# Interface mutations in a minibinder against a DUF1311 protein

The starting design was a 63-residue helical minibinder, modeled with its first two helices lying against a DUF1311 domain-containing protein from Pseudomonadota.

Target sequence: MKRFIPVLFCLLAVPAQALDCRQASSTPDIEQCARMTQEKTEQQLNTVYRRVLKQVEAVSANPETEEQGALKKNFIEAQRLWVKFREADCRNVYSYWSGGTIRGTMYLGCMQSRAEQRIKELQQFVENQ

Starting design: MLQYPINLVENMFKNSGLSKLQMLRILYPLLKEMFKDSKDDEMKEEVKKAMEIVKKLIEKESQ

Structure prediction before any mutation:
């Protein structure tokens, strides 16, 4: 009654291959590349948000009205609600495609598209001043 | 729903230095998987049309 568990453990622990996204051809590799790209877009979204928030903070720090004084808090809450909305919305996409191998790719595409749209909305807020 | 795989690969194209041909060769297998997983006949037909277009573009770009 001797079992070699190390062999099974090694198979489960196979590291990600050196991924060349220019040559990605399997669904798992394409999805991994898509995750990396989505992470870059998420970093851009955070950078844009922080830049706009800094301008919003300046208004709330020297308010001419009570509404301007509340602007910072309300702006942060709007972004927090948007994050929750995107998660719920893209979870619906994942659920729609559940049972299929494409579901992860569809989820990432949803998250990417929403982030790109939000970046534009945040930039527009600044540019319209 | 076709926008999601398309936007994802287009973003990879813009951010990773992919050529147009590389982009199309990544998109085609995603659309093929989407076709397999689609349960709605209208969605299957839309995905099939997109796959035919992408296949034709691959052939054109490959010479």
């Amino acid at each position: 009654m001797k079992r070699f568990i190390p062999v099974l453990f090694c198979l489960l622990a196979v590291p990600a291959q050196a991924l060349d996204c220019r040559q990605a051809s399997s669904t798992p590799d394409i999805e991994q590349c898509a995750r990396m790209t989505q992470e870059k877009t998420e970093q851009q979204l955070n950078t844009v948000y922080r830049r706009v928030l800094k301008q919003v903070e300046a208004v709330s720090a020297n308010p001419e009205t009570e509404e301007q004084g509340a602007l910072k808090k309300n702006f942060i809450e709007a972004q927090r609600l948007w994050v929750k909305f995107r998660e719920a919305d893209c979870r619906n996409v994942y659920s729609y495609w559940s049972g299929g191998t494409i579901r992860g790719t569809m989820y990432l595409g949803c998250m990417q598209s929403r982030a790109e749209q939000r970046i534009k909305e945040l930039q527009q807020f600044v540019e319209n001043q | 729903m076709l926008q999601y795989p398309i936007n994802l690969v287009e973003n990879m194209f813009k951010n990773s230095g992919l050529s147009k041909l590389q982009m199309l060769r990544i998109l085609y297998p995603l659309l093929k998987e989407m076709f397999k997983d689609s349960k709605d006949d209208e969605m299957k037909e839309e995905v099939k049309k997109a796959m035919e277009i992408v296949k034709k573009l691959i052939e054109k770009e490959s010479q």

On binder helix 1, Tyr4 and Leu8 rested against the target helix around Gly109. Binder helix 2 ran from target Arg22, past Ile30, to the patch around target Trp97 and Ile102. All structures and binding effects were computed, and none was tested experimentally.

Each step mutated the template, meaning the best binder so far, and only an improvement was carried forward.

## Step 1: S16T+L30F

Ser16, in a loop, had no stable target contact, while Leu30 on helix 2 lay against target Ile30 and Thr105. Computed binding fell sharply. The variant could not be placed reliably. A phenyl ring may have crowded the interface, although the loop mutation could also have contributed.

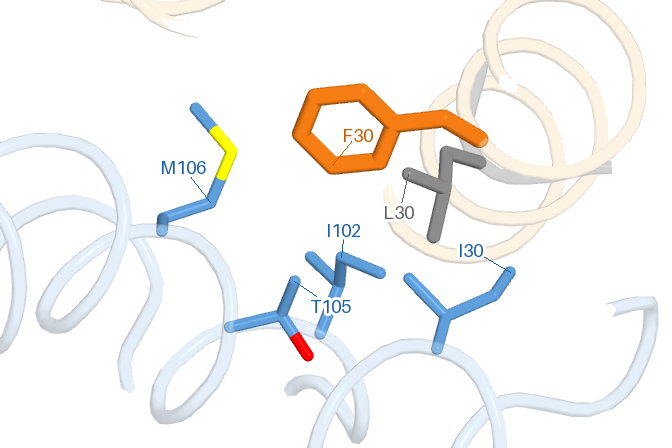
L30F near target Ile30, Ile102, Thr105 and Met106, with the old side chain gray, the new one orange and target residues blue. Each close-up shows one of several predicted models, with close polar atoms joined by dashes; the text follows the consensus of the predictions, so the two can differ.

## Step 2: Q22N+M34F

On helix 2, Gln22 hydrogen-bonded to the backbone of target Arg22, and Met34 touched target Trp97 and Met106. The pair scored below the template. Phe34 kept both partners, but Asn22 met the arginine without the hydrogen bond, probably being too short. Binder Glu33 also stopped packing against target Thr101.

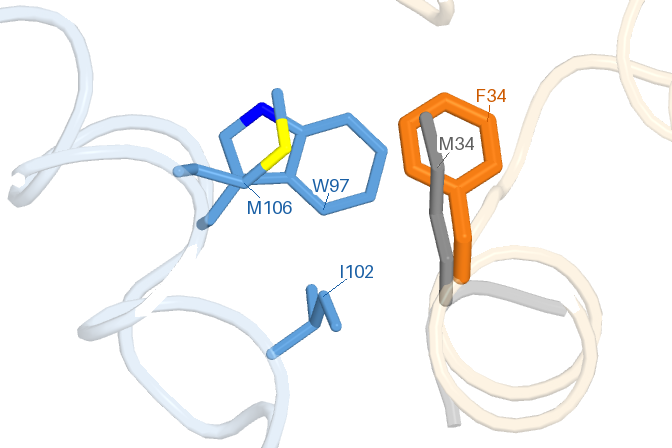
M34F beside target Trp97, Ile102 and Met106.

## Step 3: M1L+N7Q

The terminal Met1 covered target Tyr96, Trp97 and Met106, and Asn7 on helix 1 hydrogen-bonded to target Ser113. The predicted effect was negative. Gln7 preserved the bond, whereas Leu1 no longer reached target Met106. Either reduced packing or glutamine's extra flexibility could have been responsible.

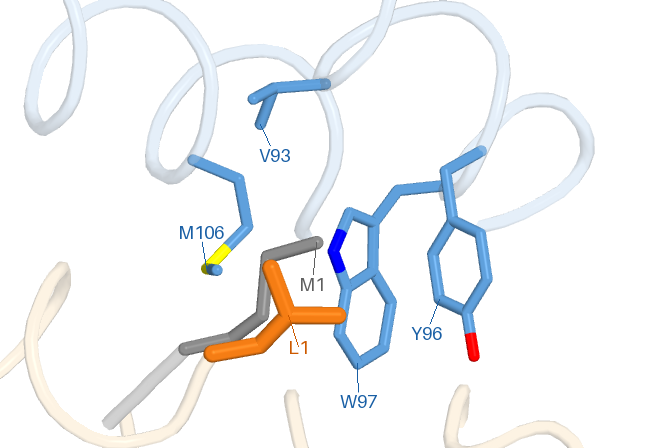
M1L with target Val93, Tyr96, Trp97 and Met106.

## Step 4: M1L+I26M

The same Met1 mutation was paired with one at Ile26, which touched target Ile30 from helix 2. Computed binding was essentially unchanged, and the template stayed. Met26 retained that contact, while Leu1 only grazed target Met106. The terminal packing therefore seemed dispensable, unless Met26 compensated for its loss.

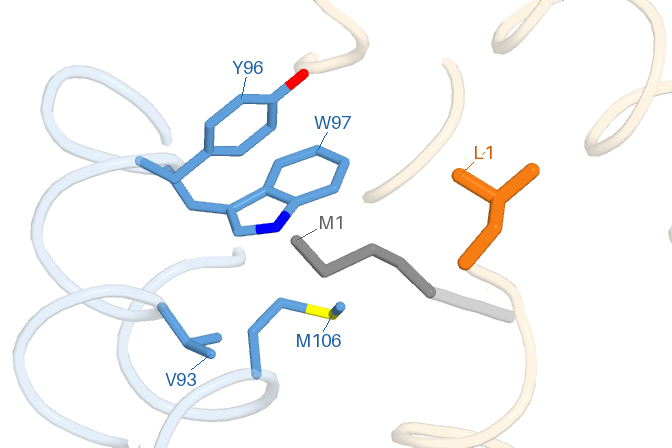
M1L in this variant, near target Tyr96, Trp97 and Met106.

## Step 5: I26P+E33P

Prolines replaced two helix 2 residues: Ile26, against target Ile30, and Glu33, which hydrogen-bonded to target Thr101 and touched target Ile102. This was predicted to weaken binding greatly. No dependable binding mode emerged. Proline lacks the backbone amide hydrogen that a helix needs, so the pair probably disrupted helix 2.

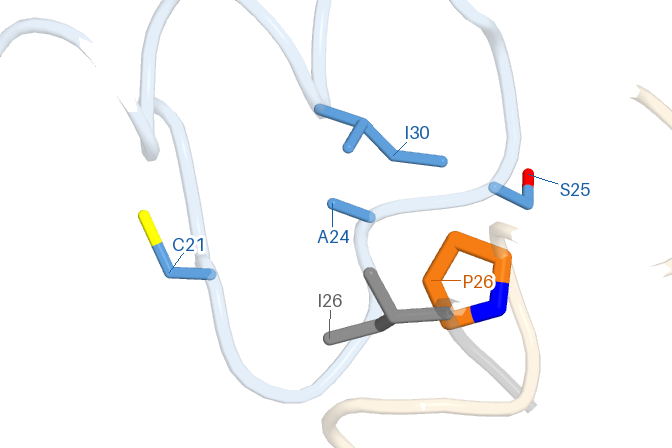
I26P laid onto the earlier pose, with target Cys21, Ala24, Ser25 and Ile30.

## Step 6: E33Q

Glu33, the neighbor of target Thr101 and Ile102, was exchanged for its neutral amide counterpart. Computed binding went up, and E33Q entered the template. Gln33 touched both residues without the former hydrogen bond, and binder Met43 gained contact with target Trp97. A neutral side chain was plausibly cheaper to bury against this partly hydrophobic patch.

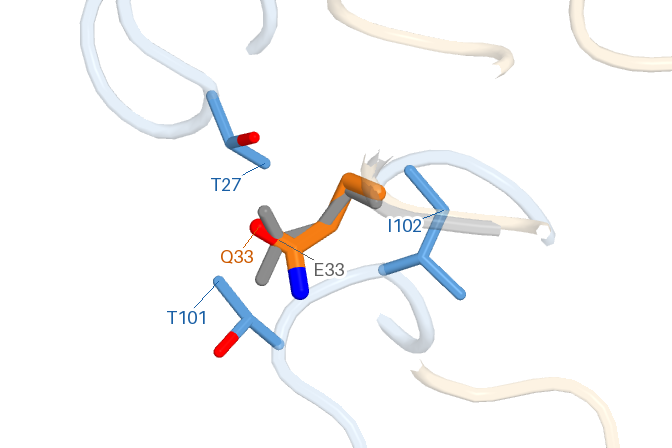
E33Q among target Thr27, Thr101 and Ile102.

## Step 7: L8M+M34I

Leu8 sat among target Ala34, Leu108, Gly109 and Gln112, and Met34 lay against target Trp97 and Met106. The variant scored far below the template. Its placement was uncertain, leaving no contacts to interpret. Both mutations conserved hydrophobicity, suggesting that shape mattered at one or both sites.

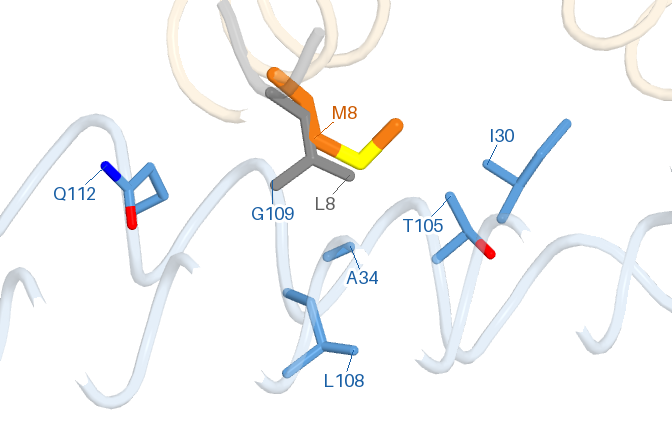
L8M with target Ala34, Leu108, Gly109 and Gln112.

## Step 8: I26Y+P29H

Ile26 and Pro29, a turn apart on helix 2, both touched target Ile30. The predicted effect was strongly negative. Tyr26 hydrogen-bonded to target Glu31 and Thr105, while His29 only brushed target Thr27. The binder shifted, and its Tyr4 lost target Met106 and Gly109. The larger rings may have displaced it at a cost the new contacts could not repay.

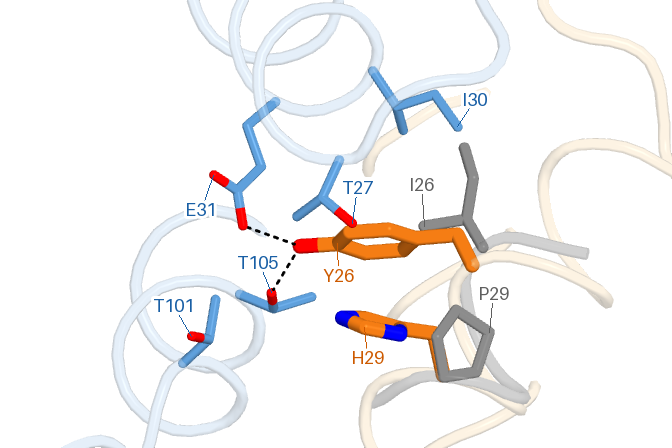
I26Y+P29H near target Thr27, Ile30, Glu31 and Thr105, with the old binder laid onto the new pose.

## Step 9: L30D+D37E

Leu30 contacted target Ile30 and Thr105. Further along helix 2, Asp37 nestled against target Trp97 and hydrogen-bonded to the target backbone at Thr101 and Ile102. Computed binding dropped steeply. In a different pose, Asp30 took over those backbone bonds and Glu37 had no lasting partner. That target site apparently attracted a short carboxylate, even at the expense of the original arrangement.

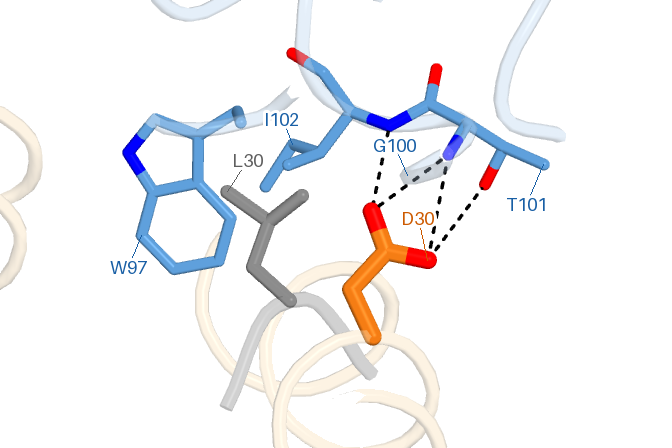
L30D near target Trp97, Gly100, Thr101 and Ile102, with the old binder superposed on the new pose.

## Step 10: Y4M+D37R

Tyr4 spanned target Val93, Met106, Gly109, Cys110 and Ser113, and Asp37 held the backbone site just described. Together the mutations were predicted to weaken binding. The binder settled differently, with Met4 disengaged and Arg37 bonded to the backbone of target Tyr96 and Ser98. Arginine cannot accept hydrogen bonds as aspartate does, a likely cost alongside the lost aromatic ring.

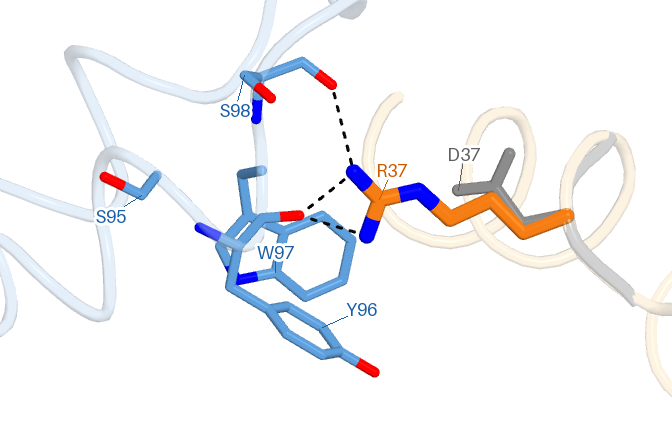
D37R near target Ser95, Tyr96, Trp97 and Ser98, with the old binder overlaid on the new pose.

## Step 11: L18Y+Q33Y

Loop residue Leu18 leaned on target Arg22, and Gln33 on target Thr101 and Ile102. Computed binding went down. Both tyrosines kept these partners, and Tyr18 added target Cys21. Binder Asn11 traded contact with target Thr37 for a hydrogen bond to target Glu116. These contacts did not explain the decline.

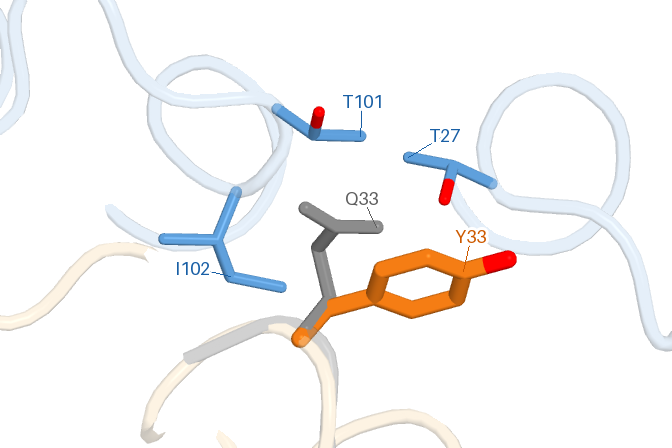
Q33Y beside target Thr27, Thr101 and Ile102.

## Step 12: L8P

Proline replaced Leu8, which faced target Ala34, Leu108, Gly109 and Gln112. The result scored far below the template. No credible pose was found, probably because proline both distorted helix 1 and removed much of a well-seated hydrophobic side chain.

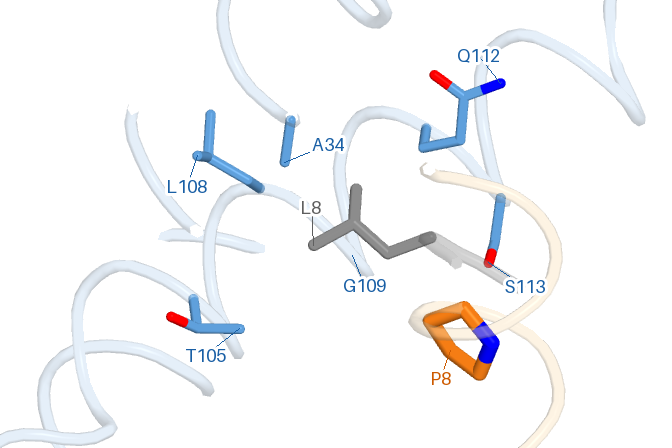
L8P laid onto the earlier pose, with target Ala34, Leu108, Gly109 and Gln112.

## Step 13: P5L+Q22E

Pro5 on helix 1 touched target Met106, while Gln22 by now only skimmed target Arg22. The pair was predicted to strengthen binding, and both joined the template. Glu22 formed a salt bridge with that arginine. Leu5 made no stable contact, and helix 1 lost others, including the bond from binder Asn7 to target Ser113. Charge pairing was a plausible cause, though removing proline may also have steadied the helix.

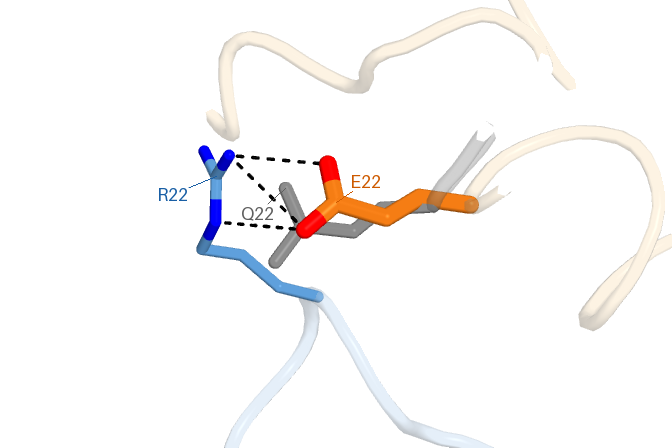
Q22E next to target Arg22.

## Step 14: D40V

Asp40 lay in the loop after helix 2, without a persistent target partner. The predicted effect was neutral, and the mutation was not kept. Val40 grazed target Tyr96, and binder Met34 regained target Met106, additions apparently too marginal to matter.

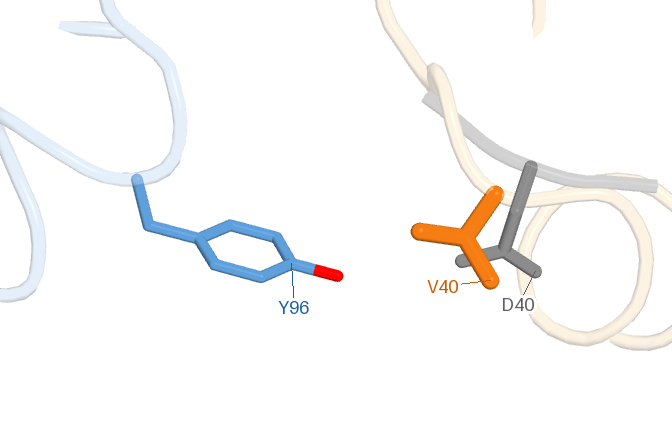
D40V near target Tyr96.

## Step 15: K14W+L18Q

In the loop after helix 1, Lys14 touched target Thr37 and formed a salt bridge with target Glu116, while Leu18 met target Arg22. The variant scored below the template. Gln18 kept its partner and binder Asn7 again bonded to target Ser113, but Trp14 found no steady contact. The lost salt bridge was the most evident candidate for the decline.

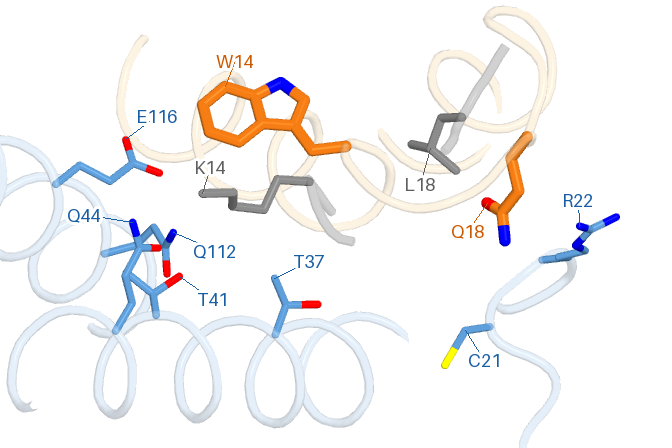
K14W+L18Q with target Cys21, Arg22, Thr37 and Glu116.

## Step 16: L8F+F13L

On helix 1, Leu8 now rested on target Met106 and Gly109, and Phe13 sat among target Cys21, Ala24, Ile30 and Cys33. Computed binding fell by a wide margin. Phe8 reached target Ile30, Ala34 and Thr105, but Leu13 disengaged and binder Met12 lost target Ala34. Vacating the aromatic site, crowding position 8, or both could have accounted for this.

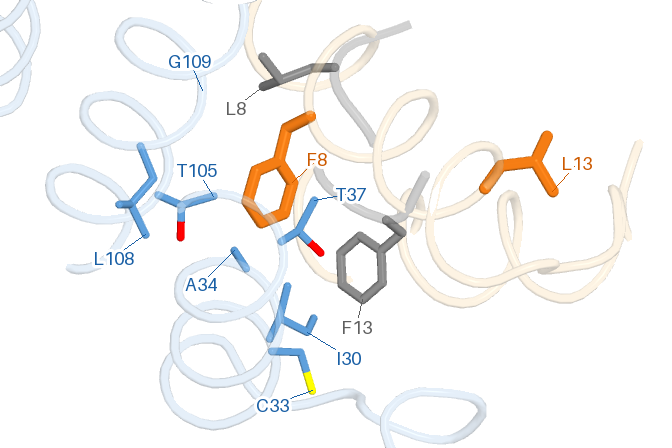
L8F+F13L with target Ile30, Cys33, Ala34, Thr105 and Gly109.

## Step 17: M23A+P29A

On helix 2, Met23 had no regular target contact, and Pro29 touched target Ser25 and Ile30. The predicted effect was positive, and both mutations were kept. Ala23 remained out of contact and Ala29 retained only target Ser25. Binder Asn11 gained a hydrogen bond to target Ser113, and binder Leu30 reached target Ile102. Replacing a mid-helix proline may have regularized helix 2, although neither mutation was tried alone.

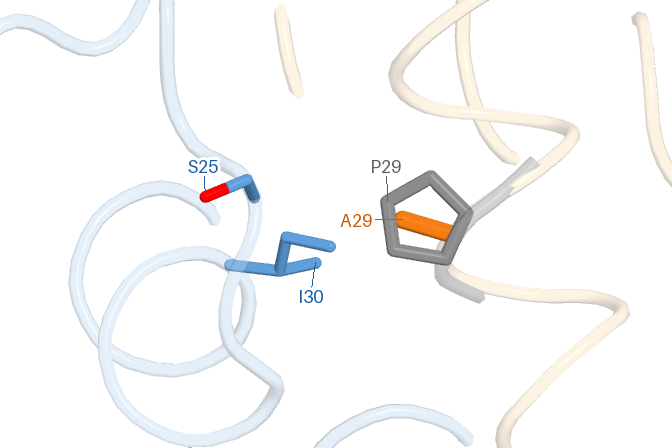
P29A beside target Ser25 and Ile30.

## The final design: P5L+Q22E+M23A+P29A+E33Q

The best design came from step 17 and scored far above the start in predicted binding, with a confidently modeled interface.

Final design: MLQYLINLVENMFKNSGLSKLEALRILYALLKQMFKDSKDDEMKEEVKKAMEIVKKLIEKESQ

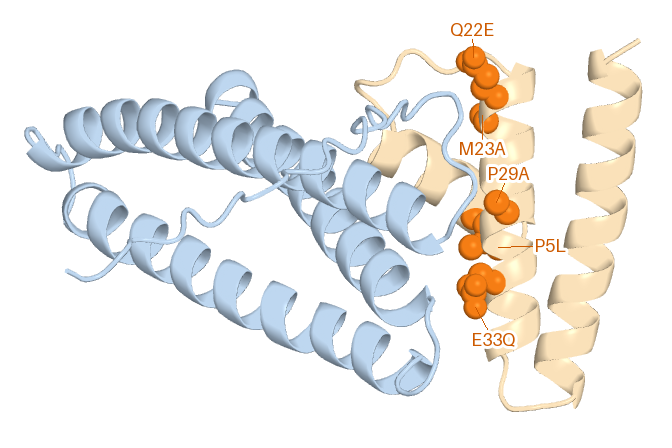
The final complex, with the target pale blue, the binder pale orange and side chains that differ from the start as orange spheres.

## What the predictions favored

The predictions favored a hydrophobic binder face of well-matched sizes: Leu8 and Met12 around target Gly109, aromatic Phe13 beside target Cys21 and Cys33, Ile26 on target Ile30, Leu30 on target Ile102, and Met34 on target Trp97. Around it, they favored an acid at binder position 22 for target Arg22, a base at 14 for target Glu116, a neutral amide at 33, and a short carboxylate at 37 for the target backbone at Thr101 and Ile102. Most of these preferences were inferred from contacts and paired mutations, whereas the benefit of Gln33 was seen in isolation.

Designs fared worse when they added prolines within the binding helices, replaced binder Leu8 or Asp37, put a charge at position 30, or introduced aromatic rings along the contact face of helix 2.